Mutating a nanobody against an archaeal mannose-6-phosphate isomerase domain

The target is an archaeal mannose-6-phosphate isomerase type II C-terminal domain-containing protein.

Target sequence: MEIKKPKIVEKPWGREIWLAHEGEYAGKILEIKKDEQSSLQYHEIKKESMYVLEGTMKIITEDGSEHILNAGDSITILPGEVHRLYAIEDLRIIEVSTPELDDVVRLEDKYGRAQNQ

Starting nanobody, numbered sequentially rather than by an antibody scheme: QVQLVESGGGLVQAGGSLRLSCAASRRTDNIIWMAWFRQAPGKEREFVAKIINKSGVTTYGDSVKGRFTISRDKGKNTVYLQMDSLKPEDTAVYYCAALVVELYGGTVVLDYYWGQGTQVTVSS

Backbone model:
Amino acid sequence: MEIKKPKIVEKPWGREIWLAHEGEYAGKILEIKKDEQSSLQYHEIKKESMYVLEGTMKIITEDGSEHILNAGDSITILPGEVHRLYAIEDLRIIEVSTPELDDVVRLEDKYGRAQNQ
Amino acid sequence: QVQLVESGGGLVQAGGSLRLSCAASRRTDNIIWMAWFRQAPGKEREFVAKIINKSGVTTYGDSVKGRFTISRDKGKNTVYLQMDSLKPEDTAVYYCAALVVELYGGTVVLDYYWGQGTQVTVSS
């Protein structure tokens, strides 16, 4: 049994609170400020599910379609599925996933993280 | 701009095996995944198997899991579908597909490419 405080990772759009990062699974809370967004991205290995705790999320999928998720809605994203998250209101999401937390391929990023810096 | 060419289809008895190949005509570095789909007469196109280009992670449709194996060559320009324990219901045209990332004027565009298809017929 291990009792500890979660790791907090600051992001240009808000922050992540790493609830668990174990060999078999990971869990995070994402806090995304209103009108901020993730990169357009996909994962090579990581499978993840997200649940909206608070606020309203827009997800943009690989065909350009937009989907609105409200508090209580969930989505599962498989490896290779291109997606972008957008916060319509201040947004809190639980993410559960396989443990590959550094597995992200950024195709397009408002904050310049997709380019070689 | 990617051309996909399938081969290896044909007639086979139930319980038999076939190996399909799909060759991509160009660089594979902007391919996110390659996949197989199939379409039987009068049915909608059905997902069969997918392989993520860089990681090699595979996913299968429920109807083929445990019988079919998707793989790729070392150069990652050719994808294979090993089909074992074939059944008459596996009879279909099999299509190779790829999801490709393109850059146009700094804008990311995601394009699907499809092969012409190869016929697989499984007889009793």
């Amino acid at each position: 049994m291990e009792i500890k405080k979660p790791k907090i990772v600051e992001k240009p759009w808000g922050r992540e609170i790493w609830l668990a990062h174990e060999g078999e699974y990971a869990g995070k809370i994402l806090e995304i400020k209103k009108d901020e967004q993730s990169s357009l991205q996909y994962h090579e290995i990581k499978k993840e599910s997200m649940y909206v705790l608070e606020g309203t999320m827009k997800i943009i999928t690989e065909d350009g379609s937009e989907h609105i998720l409200n508090a209580g809605d969930s989505i599962t994203i498989l490896p290779g599925e291109v997606h972008r998250l957008y916060a319509i209101e201040d947004l809190r999401i639980i993410e559960v996933s396989t443990p590959e937390l550094d597995d992200v391929v950024r195709l397009e990023d408002k904050y310049g993280r997709a380019q070689n810096q | 701009q990617v051309q996909l060419v399938e081969s290896g289809g044909g007639l086979v008895q139930a319980g038999g095996s076939l190996r399909l190949s799909c060759a991509a005509s160009r660089r594979t570095d902007n391919i996110i995944w390659m996949a197989w789909f199939r379409q039987a007469p009068g049915k909608e196109r059905e997902f069969v198997a997918k392989i993520i280009n860089k990681s090699g992670v595979t996913t299968y449709g429920d109807s083929v899991k445990g019988r079919f194996t998707i793989s790729r060559d070392k150069g990652k320009n050719t994808v294979y579908l090993q089909m074992d324990s074939l059944k008459p219901e596996d009879t279909a045209v099999y299509y190779c597909a790829a999801l490709v990332v393109e850059l146009y004027g700094g804008t990311v565009v995601l394009d699907y490419y499809w092969g012409q298809g190869t016929q697989v017929t499984v007889s009793s």

All structures and effects here come from comparing computed models of the complex, not from measurements.

In the nanobody's CDR3, Leu110 rests against the target's Glu62 and Val82. What does Leu110Trp do?

Result: The mutation is predicted to destabilize the complex greatly. The mutant has no reliable docked position, so its contacts are unknown. The indole ring may be too bulky for this space.

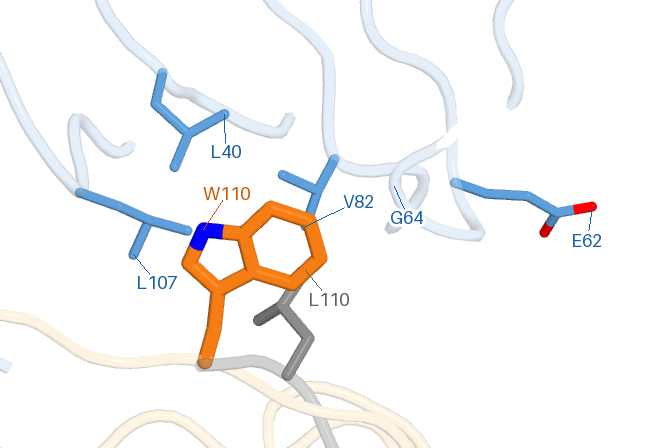
Leu110Trp near the target's Glu62 and Val82, with the old side chain gray, the new one orange and target residues blue. Throughout, dashed lines are the polar contacts of just the one model drawn; only those that persist from model to model count as bonds in the text.

Lys54, in CDR2, lies against the target's Glu44. How does Lys54Arg compare?

Result: Predicted binding is essentially unchanged. Arginine keeps the contact and forms a salt bridge with Glu44, but an exposed ion pair may gain little over solvation by water. Lysine stays.

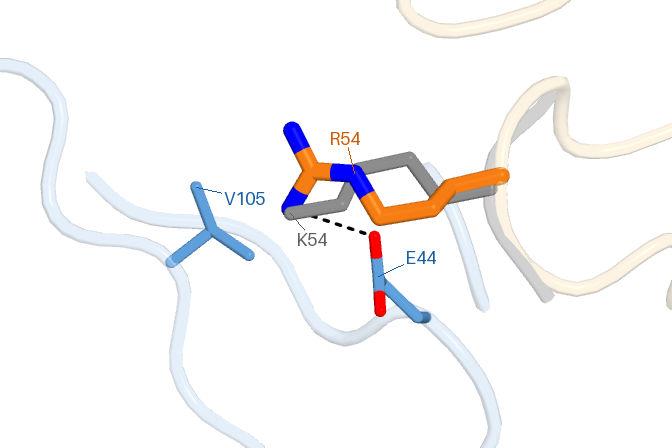
Lys54Arg with the target's Glu44 and Val105.

What happens with Leu110Tyr, which puts a phenol ring where leucine meets the target's Glu62 and Val82?

Result: Predicted affinity decreases sharply, and the mutant cannot be placed with confidence. A second aromatic with this outcome suggests limited room, so leucine remains.

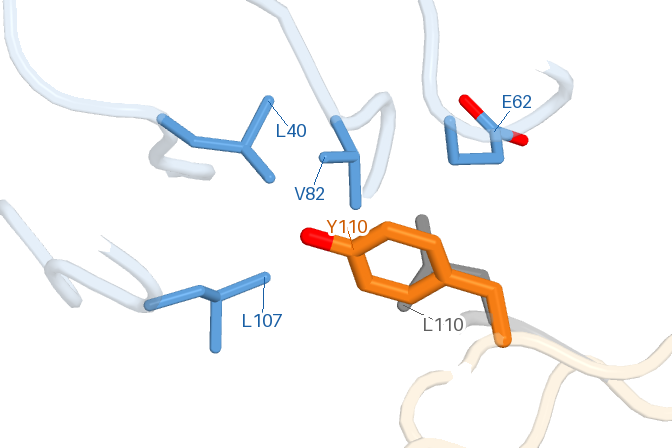
Leu110Tyr with the target's Leu40, Glu62, Val82 and Leu107.

In CDR2, Ser55 touches the target's Glu44 and hydrogen-bonds to its backbone. In CDR3, Val108 contacts the target's Leu107, and Leu110 its Glu62 and Val82. What do Ser55Asp, Val108Leu and Leu110Ile do together?

Result: The predicted effect is strongly negative, with no dependable binding arrangement. Aspartate could repel Glu44, and either CDR3 mutation could disturb the fit, but their effects cannot be separated. None is kept.

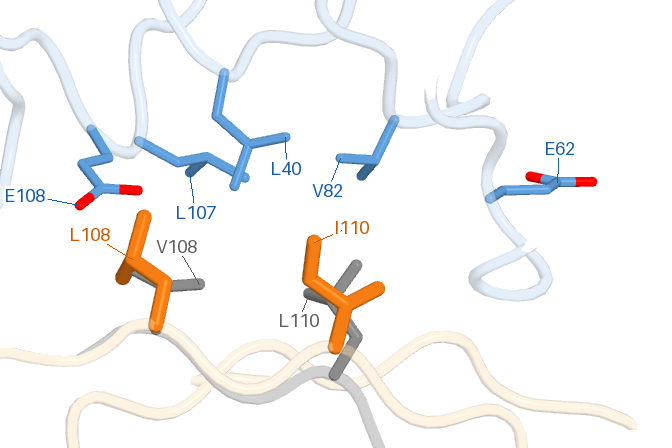
Leu110Ile and Val108Leu with the target's Glu62, Val82, Leu107 and Glu108.

Within CDR3, Leu99 grazes the target's Glu62 and Gly80, Gly106 has no lasting contact, and Tyr112 lies against Glu62 and hydrogen-bonds to it. How does a mutant with Leu99Tyr, Gly106Phe and Tyr112His fare?

Result: Predicted binding is weaker, and the docking is too uncertain to interpret. Two added rings and the loss of a flexible glycine might reshape the loop, though no single mutation can be blamed. All three are dropped.

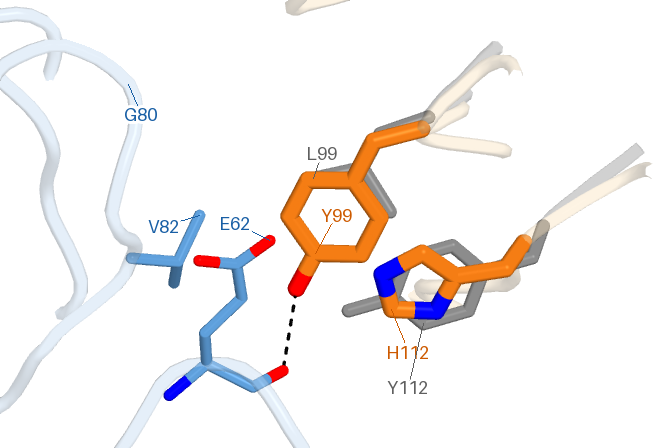
Leu99Tyr and Tyr112His with the target's Glu62, Gly80 and Val82.

Tyr112Phe removes the hydroxyl from the CDR3 tyrosine that hydrogen-bonds to the target's Glu62. What is the effect?

Result: This mutation is predicted to stabilize the complex and enters the parent sequence. The ring now lies against both Glu62 and Asp63. Elsewhere, the nanobody's Ile52 gains contact with the target's Gly80, while its Lys50 loses a hydrogen bond to the backbone of Pro79. The hydroxyl's bond appears dispensable, and losing it may let the ring settle more comfortably.

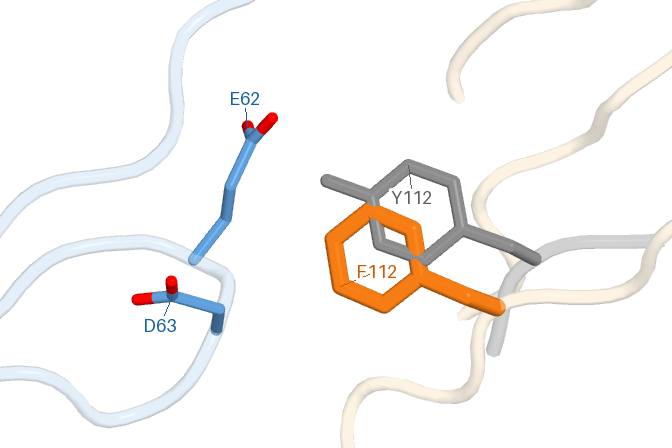
Tyr112Phe with the target's Glu62 and Asp63.

In the new parent sequence, CDR3's Leu99 sits against the target's Glu62. What follows from Leu99Met?

Result: Predicted affinity decreases, so leucine stays. Methionine reaches Val82 as well as Glu62, but the nanobody's Val108 loses contact with the target's Glu108. The longer, more flexible side chain may gain its contact at the expense of the rest of the loop.

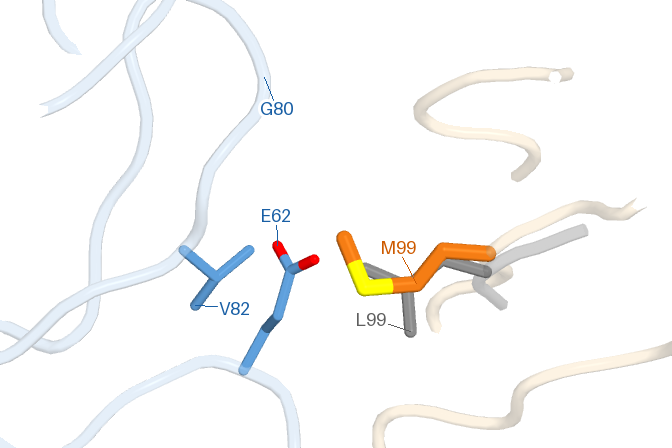
Leu99Met with the target's Glu62, Gly80 and Val82.

Leu110 still spans the target's Glu62 and Val82. How does the smaller side chain of Leu110Val behave?

Result: The predicted effect is negative, and the mutation is set aside. Valine holds Val82 but no longer reaches Glu62, suggesting that it underfills the site. In CDR2, Lys50 regains its bond to the target's Pro79 backbone, and Ile52 leaves Gly80.

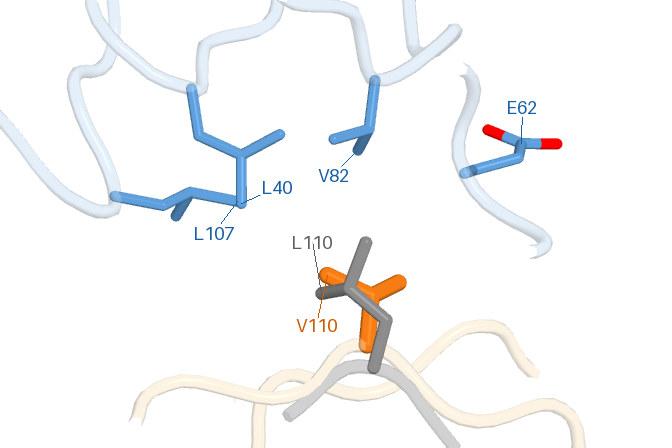
Leu110Val with the target's Leu40, Glu62, Val82 and Leu107.

CDR2's Ile52 touches the target's Glu44, Pro79 and Gly80. What does trimming one carbon with Ile52Val do?

Result: Predicted binding is stronger, and this mutant becomes the parent sequence. Valine retains Glu44 and Pro79 but gives up Gly80. Two hydrogen bonds appear, one from CDR1's Trp33 to the target's Glu62, the other from the backbone of the nanobody's Ser55 to Glu44. The smaller side chain may allow neighboring groups to approach more closely.

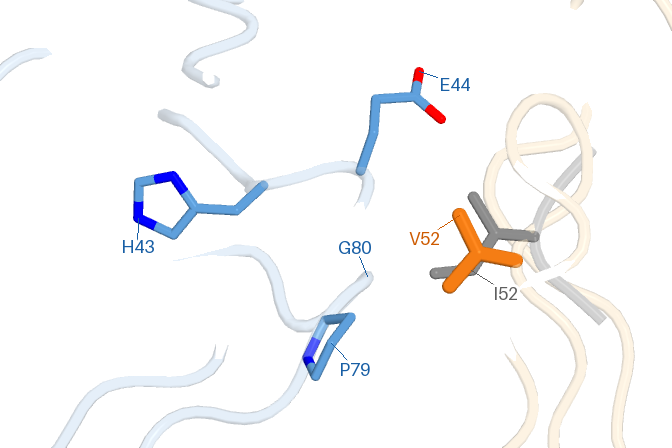
Ile52Val with the target's His43, Glu44, Pro79 and Gly80.

In CDR2, Lys50 now forms a salt bridge with the target's Glu81, and Lys54 touches Glu44. CDR3's Val101 only brushes the target's Leu107. What is the combined effect of Lys50Arg, Lys54Asn and Val101Pro?

Result: Predicted affinity increases, and all three join the parent sequence. Arg50 keeps the salt bridge and also lies along Glu81, Asn54 hydrogen-bonds to Glu44, and Pro101 sits more firmly against Leu107. The bond from Ser55's backbone to Glu44 is lost. Arginine's broad charged group, asparagine's amide and proline's rigidity could each help, but the gain belongs to the set.

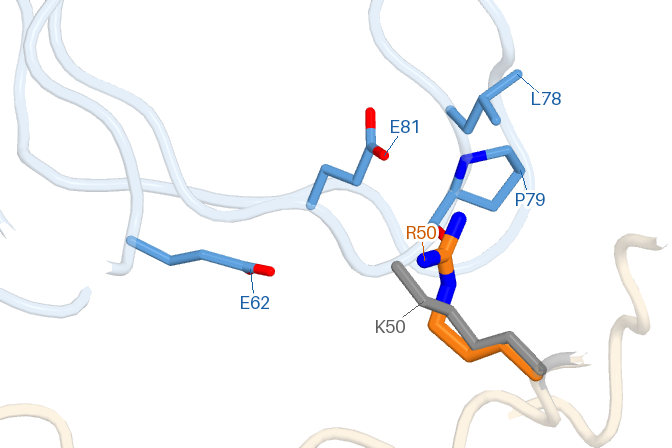
Lys50Arg with the target's Glu62, Leu78, Pro79 and Glu81.

What does Leu110Ile do on its own, replacing the leucine between the target's Glu62 and Val82 with its isomer?

Result: Predicted binding is about the same, and leucine is retained. Isoleucine keeps Glu62 and trades Val82 for Leu40, while the nanobody's Trp33 gains a hydrogen bond to the target's Gly80 backbone. Alongside the aromatic and valine mutants, this suggests that size matters more here than branching. It also hints that isoleucine alone did not cause the loss in the earlier triple mutant, although the parent sequence has since changed.

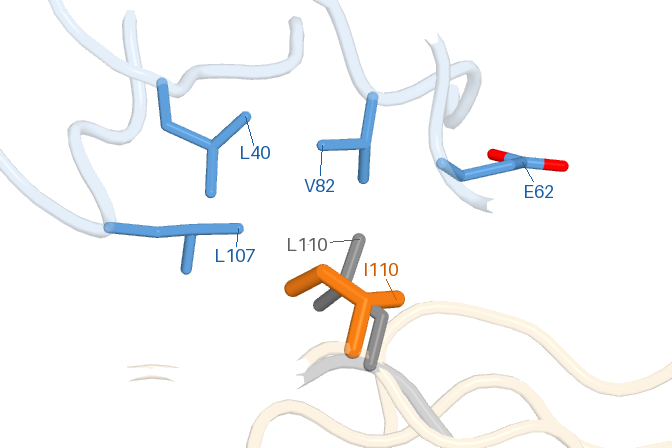
Leu110Ile with the target's Leu40, Glu62, Val82 and Leu107.

CDR2's Arg50 lies along the target's Glu81 and pairs with its charge. What happens when Arg50Gly removes the side chain?

Result: The mutation is predicted to destabilize the complex, so arginine stays. Glycine makes no consistent contact, and the nanobody docks differently. The ion pair probably helps set its orientation, though glycine may also loosen the local backbone.

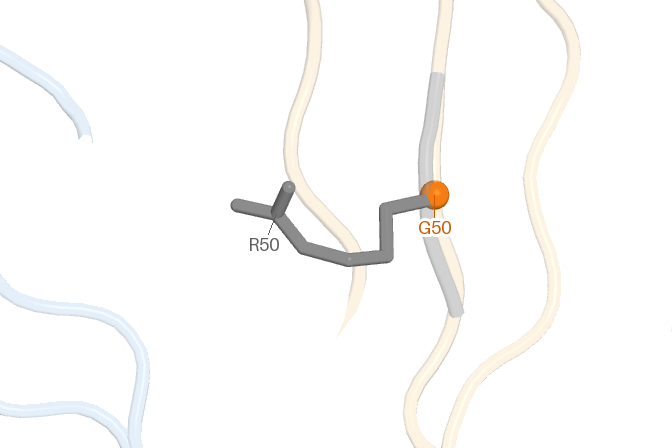
Arg50Gly with the old binder laid onto the new pose, and no target residue near enough to draw.

Phe112, in CDR3, rests against the target's Glu62 and Asp63. How does Phe112Lys compare?

Result: The predicted effect is roughly neutral, and phenylalanine remains. Lysine exchanges the ring's contacts for a salt bridge with Glu62, and the nanobody's Trp33 again bonds to the target's Gly80 backbone. This acidic patch seems to accept a positive charge about as well as a nonpolar ring.

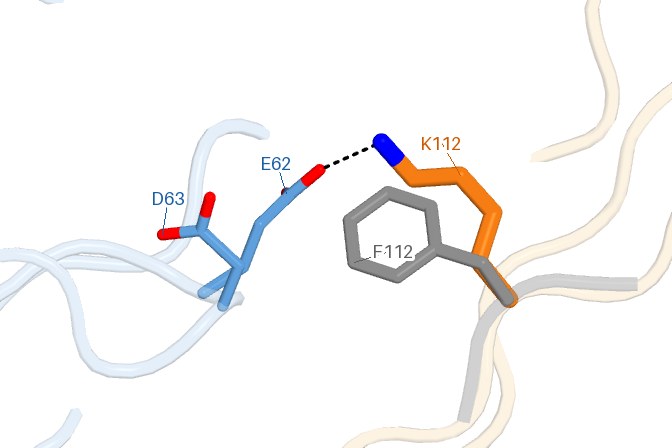
Phe112Lys with the target's Glu62 and Asp63.

CDR3's Tyr104 has no persistent contact with the target. What does Tyr104Ile do?

Result: Predicted affinity hardly moves. Isoleucine makes no lasting contact either, as expected of a position outside the interface. Tyrosine is kept.

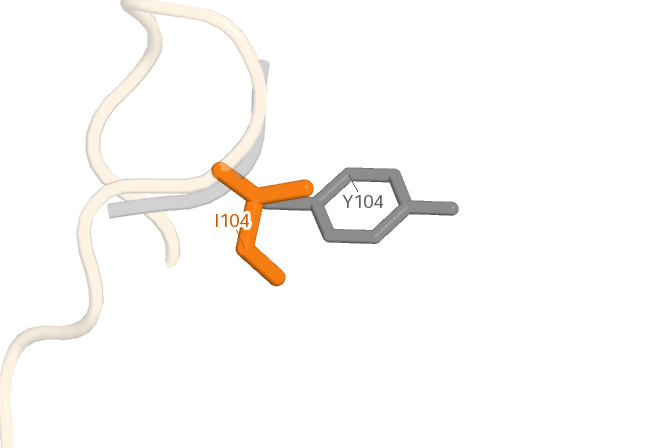
Tyr104Ile, with no target residue near enough to draw.

Thr107, in the nanobody's CDR3, makes glancing contact with the target's Glu108. What is the effect of Thr107Lys?

Result: Predicted binding stays much as it was, and so does the parent sequence. Lysine also only skims Glu108 and forms no salt bridge, perhaps because its flexible tip remains in water.

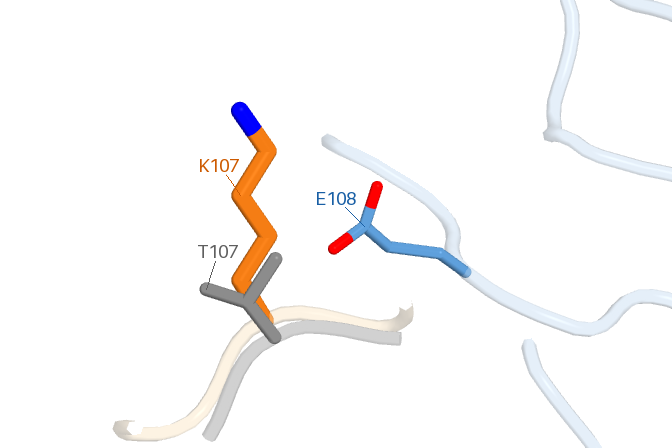
Thr107Lys with the target's Glu108.

The best design carries Lys50Arg, Ile52Val, Lys54Asn, Val101Pro and Tyr112Phe. Its predicted binding is much stronger than that of the starting nanobody, and its interface is modelled with moderate confidence.

Final sequence: QVQLVESGGGLVQAGGSLRLSCAASRRTDNIIWMAWFRQAPGKEREFVARIVNNSGVTTYGDSVKGRFTISRDKGKNTVYLQMDSLKPEDTAVYYCAALVPELYGGTVVLDFYWGQGTQVTVSS

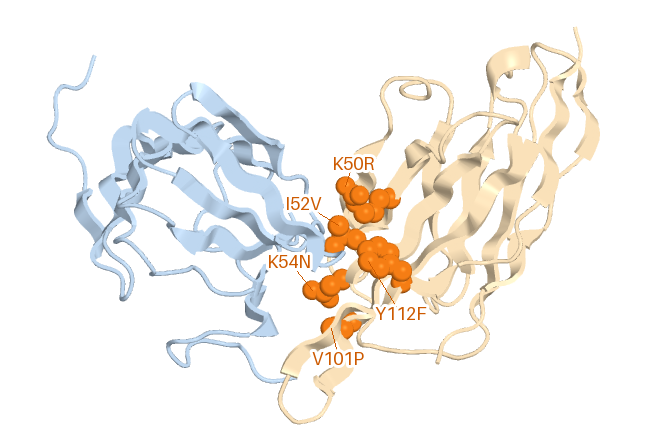
The final complex, with the target pale blue, the nanobody pale orange and side chains that differ from the start shown as orange spheres.

The predictions favor a binder that meets this target's acidic loops with selected polar groups and closely sized nonpolar side chains. In CDR2, that means a positive residue at 50 for the target's Glu81, a compact valine at 52 against Pro79, and hydrogen bonds to Glu44 from Asn54 and Ser55. Asparagine's own contribution was never isolated. The nanobody's Val57 and Thr59 cover the target's Ile45, Pro79 and Leu78, while CDR1's Ile32 meets Tyr42 and Trp33 meets Glu62 and Gly80.

In CDR3, the predictions favor leucine or isoleucine at 110, leucine at 99, and phenylalanine or lysine at 112, all around the target's Glu62. The compact Pro101 and Val108 lie against the target's Leu107. They argue against aromatics or valine at 110, methionine at 99 and glycine at 50. An extra positive charge at 107, or arginine in place of lysine at 54, brings no clear predicted gain, so a nearby glutamate is not by itself a reason to choose a basic side chain.